Minibinder design review: a DUF5071 domain-containing protein

The target is a DUF5071 domain-containing protein from Bacteroidota.

Target sequence: MQPQLPKHKGDLEAIADLKNYSYEQVKPIVPELLTWLQDLNWPVAGPIALYLQSIAKHITDDIIAILRGQDEVWKYWLVLVFGTNATAPIDPKLLAEFKRIATQPTKAEIAEETQELALEVIKKTKT

Starting binder sequence: SEEELRRRAKRAYREAIFARMKPNVYDLSRPEDIAAFLEYLEENEPELYEELEELYEEVADEFDSLEEFLHYLVEEFSAYSRRRQ

All structures and binding changes described here are computed predictions, not experimental observations.

The first mutant, binder Arg20 to His with Tyr80 to Arg, gives a loss in predicted affinity. His20 still lies against target Asn41 but lacks the arginine's hydrogen bond to the Leu40 backbone. Arg80 forms a salt bridge with target Asp71, giving up the tyrosine's packing on Gln38. Either swap could be responsible, and the starting sequence remains the working design.

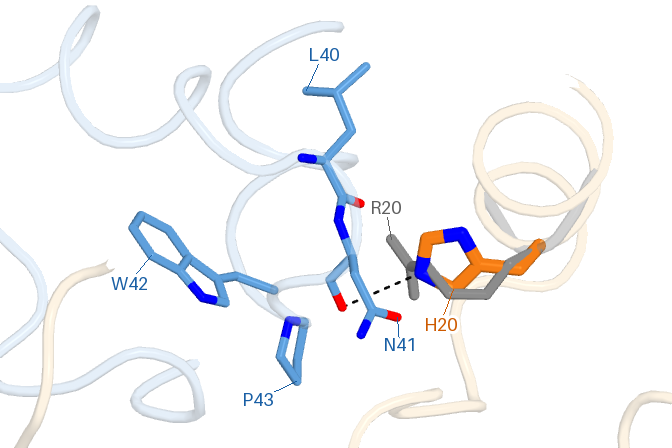
Arg20 to His near target Leu40, Asn41, Trp42 and Pro43, with the old side chain gray, the new one orange and target residues blue. Only one of the repeated predictions is pictured each time, with dashes for its possible hydrogen bonds; the text goes by what most predictions agree on, which may be fewer bonds.

With Ile17 to Tyr in the first helix, the binder's predicted hold loosens sharply. The isoleucine packs against target Leu40, Asn41 and Trp77. Tyrosine adds hydrogen bonds to the Leu40 and Asn41 backbone but leaves Trp77, and the binder shifts, breaking Arg11's salt bridges to target Glu113 and Glu116. The ring is probably too bulky here.

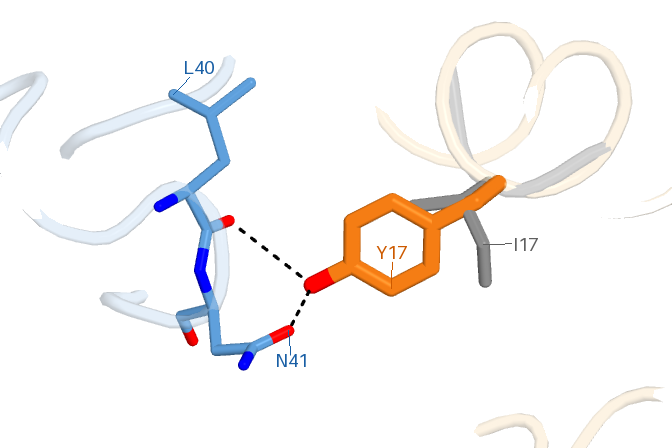
Ile17 to Tyr by target Leu40 and Asn41, with the old binder laid onto the new pose.

In the Gln85 to Asp mutant, the modelled interaction is weakened. Both versions of this last binder residue only graze target His8 and Lys9, so its own contacts explain little. The visible cost lies elsewhere, as binder Asp27 loses its bonds to target Lys9 and Asn41.

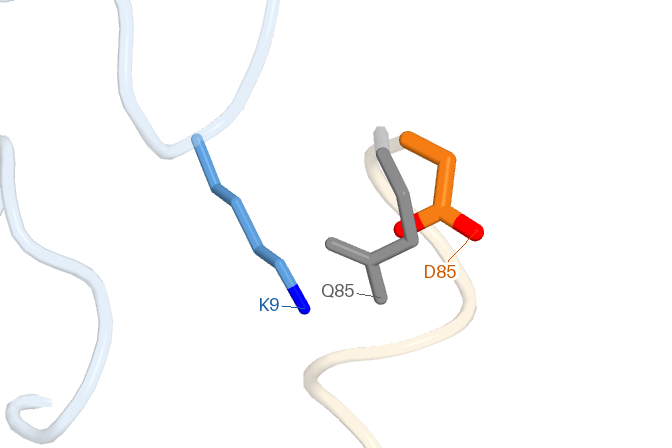
Gln85 to Asp near target Lys9.

When Asp27 to Glu is introduced into the working design, predicted binding declines. This loop aspartate makes a salt bridge with target Lys9 and a hydrogen bond with Asn41 while resting on Pro43. Glutamate retains only the Pro43 contact. The charge is the same, so the extra carbon likely puts the carboxylate out of position.

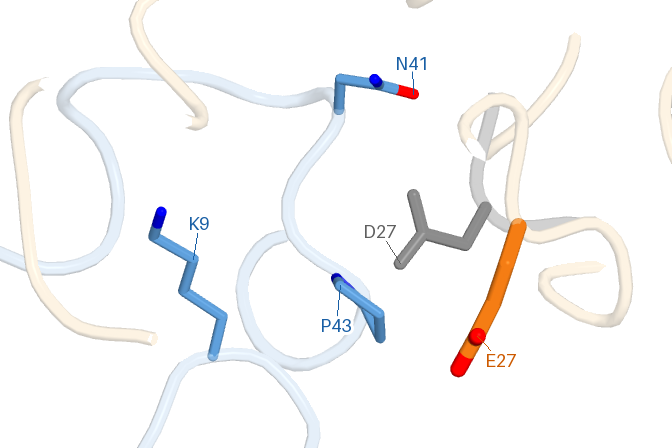
Asp27 to Glu beside target Lys9, Asn41 and Pro43.

The sequence containing Arg14 to Leu is predicted to bind far more loosely. From the first helix, the arginine lies against target Tyr76 and Trp77 and bonds to both the backbone and the carboxylate of Glu112. Leucine cannot supply those polar bonds, which may be why the mutant has no reliable bound arrangement.

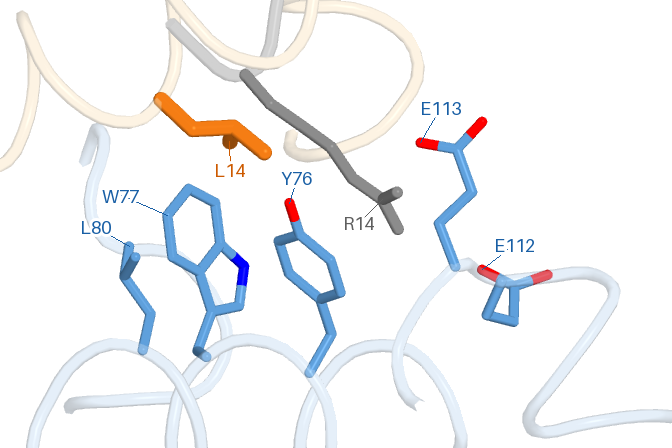
Arg14 to Leu with target Tyr76, Trp77, Leu80, Glu112 and Glu113.

Swapping Met21 to Val brings a loss in predicted affinity. The methionine packs on target Leu40, whereas valine meets Gly46 and Leu50, and binder Arg84 loses contact with target Thr35, Trp36 and Trp42. A short, branched side chain may seat the helix differently, though the link to Arg84 is unclear.

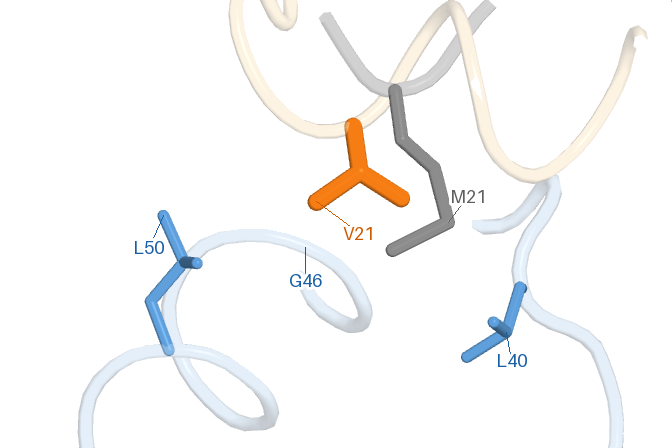
Met21 to Val among target Leu40, Gly46 and Leu50.

With Ser29 to Gly, the computed hold loosens. The loop serine hydrogen-bonds to target Lys9, while glycine merely brushes Asn41, and binder Phe18 comes off target Leu80. Losing the hydroxyl, and perhaps some loop rigidity, is the likely cost.

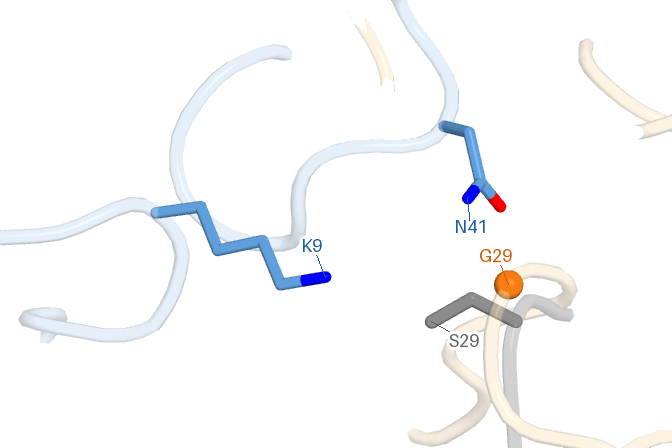
Ser29 to Gly near target Lys9 and Asn41.

In the mutant combining Glu4 to Arg with Phe18 to Leu, the predicted interaction is strengthened. Position 4 makes no lasting target contact either way, and Leu18 keeps the packing on target Leu80 while dropping Asn85. Along the same helix, Lys10 gains contacts with target Tyr76, Glu112 and Glu113, as Arg11 and Arg14 give some up. Added positive charge may suit this acidic patch, or leucine may let the helix settle, but the effects cannot be separated. Both swaps enter the working design.

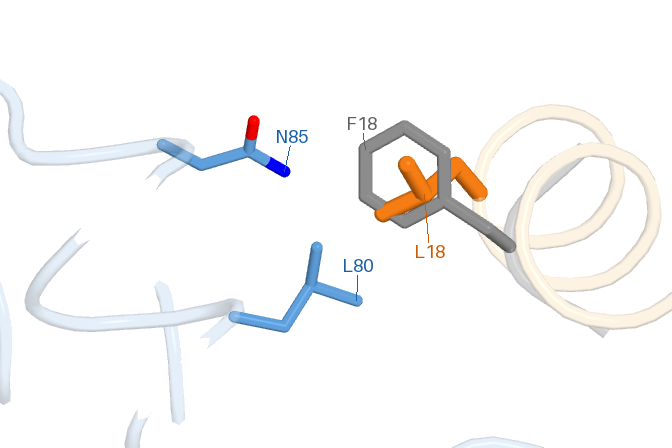
Phe18 to Leu beside target Leu80 and Asn85.

When Ala79 to Pro is introduced, predicted binding improves. The alanine, in the binder's final loop, packs on target Asp39 and bonds to it through its backbone. Proline moves onto target Val73, and neighbouring Tyr80 gains packing on Gln38 and hydrogen bonds with Trp42 and Asp71. The rigid ring plausibly holds the loop in a shape that presents the tyrosine well. This swap is kept.

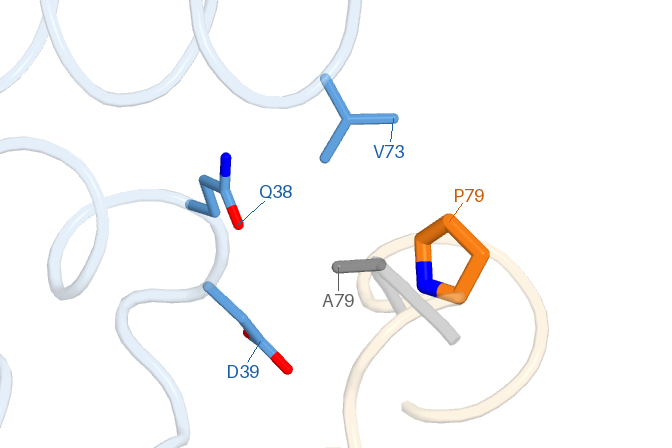
Ala79 to Pro with target Gln38, Asp39 and Val73.

The sequence containing Lys10 to Arg is expected to bind about as tightly as the working design. Both residues pack on target Tyr76 and Glu113 and engage Glu112 through a salt bridge and a hydrogen bond to its backbone. Either long, positive side chain seems to serve, and lysine stays.

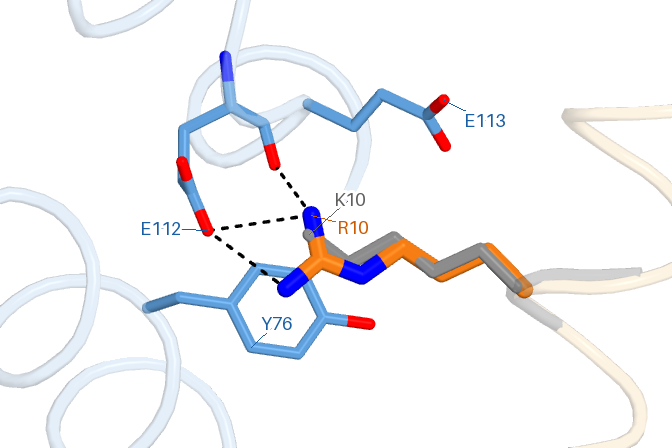
Lys10 to Arg against target Tyr76, Glu112 and Glu113.

The Tyr80 to Phe mutant shows a loss in predicted affinity. The tyrosine touches target Gln38, Trp42, Asp71 and Val73, with hydrogen bonds to Asp71 and, through its own backbone, Trp42. Phenylalanine only packs on Trp42, and binder Arg84 loses its backbone bond to target Lys9. The hydroxyl appears to locate the ring and steady the loop.

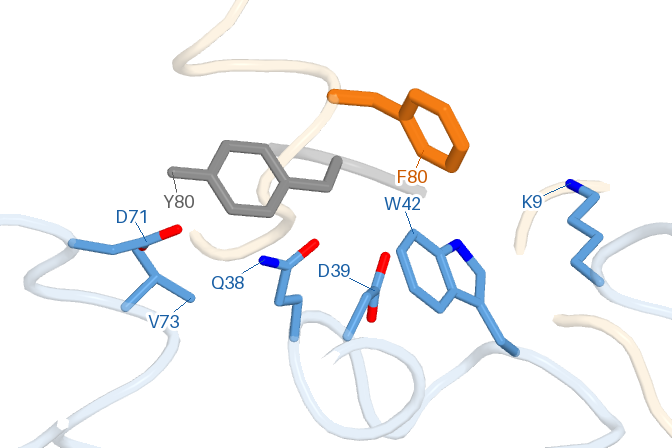
Tyr80 to Phe among target Lys9, Gln38, Asp39, Trp42, Asp71 and Val73.

With Lys10 to Gly, the modelled hold loosens greatly. Nothing replaces the lysine's contacts with target Tyr76, Glu112 and Glu113, and distant binder Tyr80 also loses much of its grip. Since arginine is tolerated, the site probably needs reach and positive charge, and glycine may also weaken the helix.

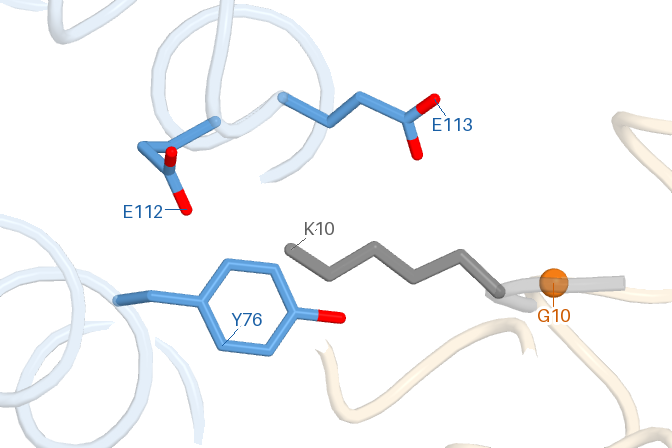
Lys10 to Gly by target Tyr76, Glu112 and Glu113.

In the mutant pairing Lys10 to Arg with Ser81 to Asn, the predicted interaction is much weakened. Arg10 again preserves the lysine's contacts and is neutral alone, which points to position 81. There the serine's backbone hydrogen-bonds to target Lys9 and Asp39, while asparagine only skims Lys9 and Trp42. The larger side chain may keep the loop from lying close.

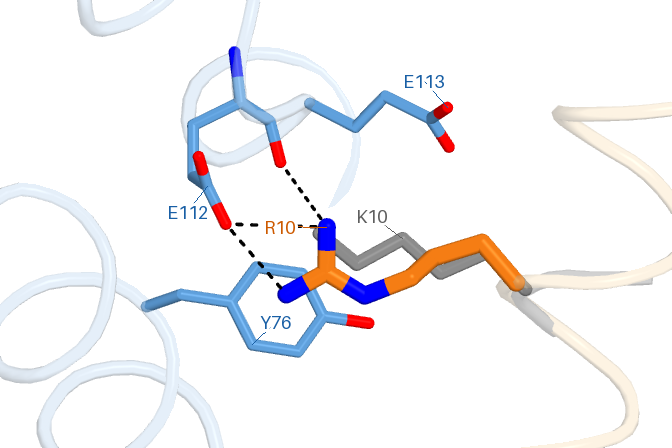
Lys10 to Arg beside target Tyr76, Glu112 and Glu113.

When Arg14 to Phe is introduced, predicted binding declines steeply. In the working design this arginine now packs on target Leu80 and Leu117 and forms a salt bridge with Glu120. Phenylalanine, like leucine earlier, yields no dependable docking, suggesting that nonpolar bulk cannot replace a charge that reaches a target glutamate.

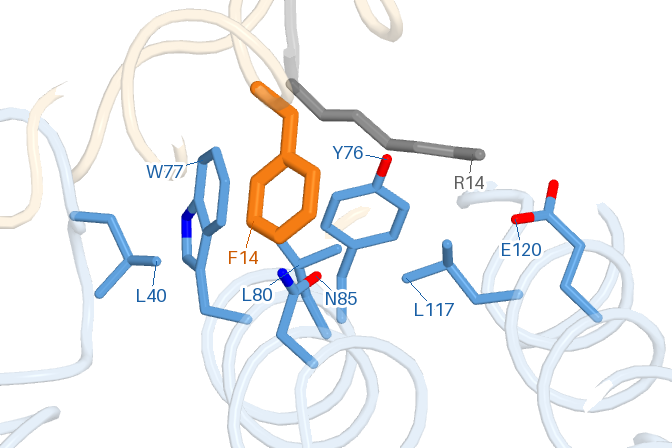
Arg14 to Phe, laid onto the earlier design's pose, with target Tyr76, Trp77, Leu80, Leu117 and Glu120.

The sequence containing Arg20 to Ser and Leu28 to Pro is predicted to bind much more loosely. Serine forfeits the arginine's hydrogen bonds to the target backbone at Leu40 and Trp42, and its packing on Asn41. Proline, which has no amide hydrogen, loses Leu28's backbone bond to target Asn41, and binder Asp27 lets go of that residue too. The blame cannot be divided, but both swaps strip contacts from the same target loop.

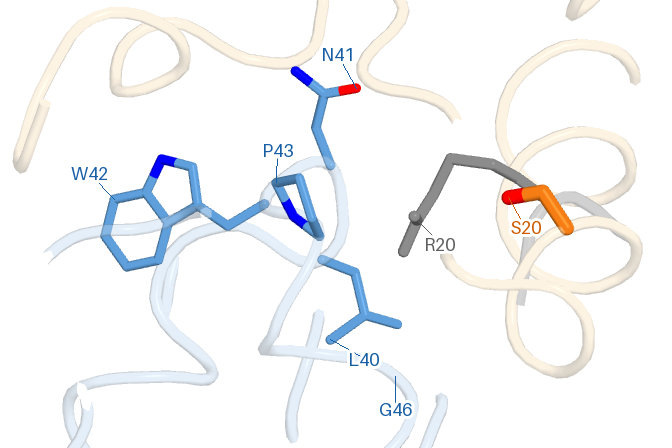
Arg20 to Ser near target Leu40, Asn41, Trp42, Pro43 and Gly46.

The mutant with Leu18 to Phe and Asp27 to Ser gives a large loss in predicted affinity. Phe18 regains target Asn85, but the first helix rearranges its contacts, with Arg7 losing target Glu116 and Lys10 leaving Tyr76. Ser27 retains none of the aspartate's contacts with target Lys9, Asn41 and Pro43. Both changes could contribute.

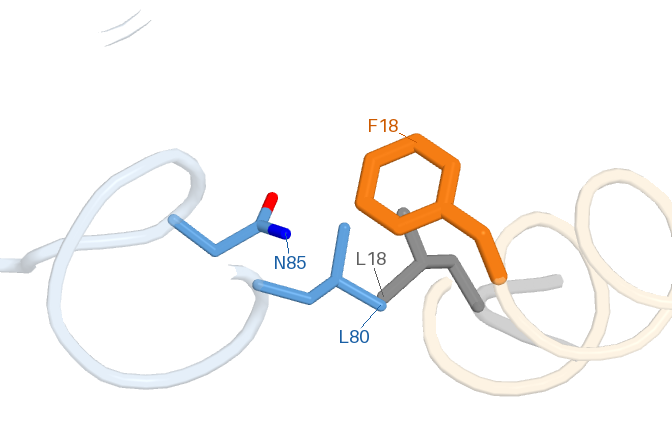
Leu18 to Phe beside target Leu80 and Asn85.

With Arg20 to Lys, the predicted hold tightens. The arginine bonds to the target backbone at Leu40 and Trp42, whereas lysine bonds to the backbone of Asn41 and still packs against it. Binder Leu28 loses its packing on that residue. The contacts do not clearly explain the gain, though a slimmer charged tip may fit this loop more easily. Lys20 joins the working design.

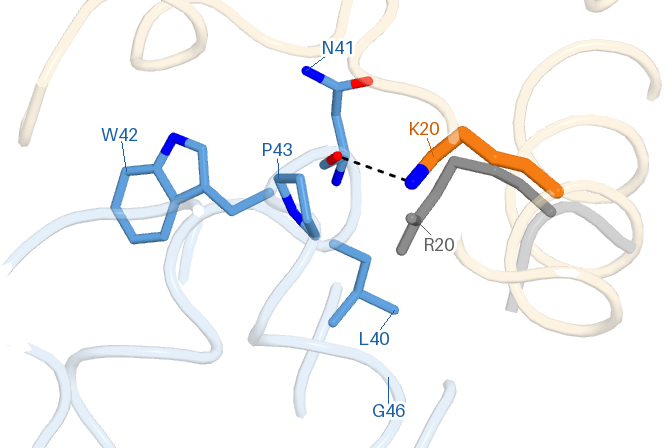
Arg20 to Lys with target Leu40, Asn41, Trp42, Pro43 and Gly46.

In the binder Phe77 to Tyr mutant, the computed interaction is about the same. This residue in the fourth helix only grazes target Trp77, and tyrosine adds just a faint touch on Val73. The hydroxyl finds no evident partner, and the swap is not kept.

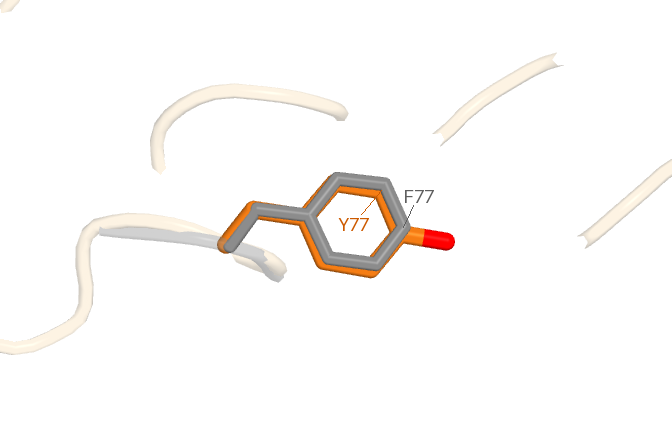
Phe77 to Tyr, with no target residue close enough to be drawn.

The best design overall carries Glu4 to Arg, Phe18 to Leu, Arg20 to Lys and Ala79 to Pro. It is predicted to bind far better than the start, with a confidently modelled interface.

Final binder sequence: SEERLRRRAKRAYREAILAKMKPNVYDLSRPEDIAAFLEYLEENEPELYEELEELYEEVADEFDSLEEFLHYLVEEFSPYSRRRQ

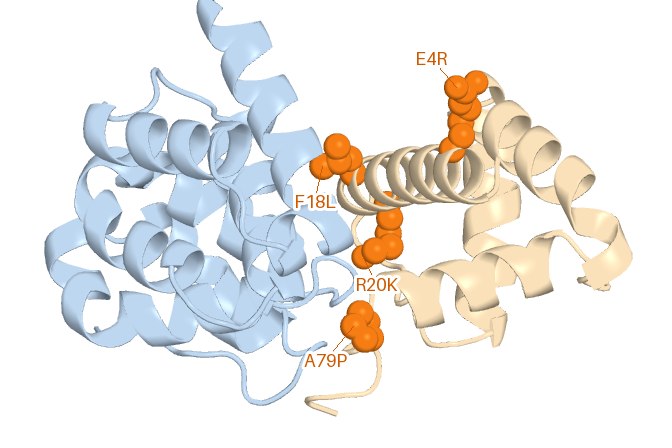
The final complex, with the target pale blue, the binder pale orange and side chains that differ from the start as orange spheres.

The predictions favor long, positive side chains on the binder's first helix: lysine or arginine at 10 for target Glu112, and arginine at 14 for Glu120. Nonpolar packing continues along that helix through Ile17 against target Leu40 and Trp77, Leu18 against Leu80, and Met21. Around target Lys9 and Asn41, they favor precisely sized polar groups, namely binder Lys20, Asp27 and Ser29, alongside the backbone bond from Leu28. In the final loop they favor Pro79 on target Val73, the Tyr80 hydroxyl at target Asp71, and a small Ser81 whose backbone can reach target Lys9 and Asp39.

They argue against glycine at binder position 10 or 29, nonpolar residues at 14, a bulky ring at 17, valine at 21 and aspartate at 85. Even conservative swaps, such as glutamate at 27 or phenylalanine at 80, cost predicted affinity where they break a well-placed polar bond.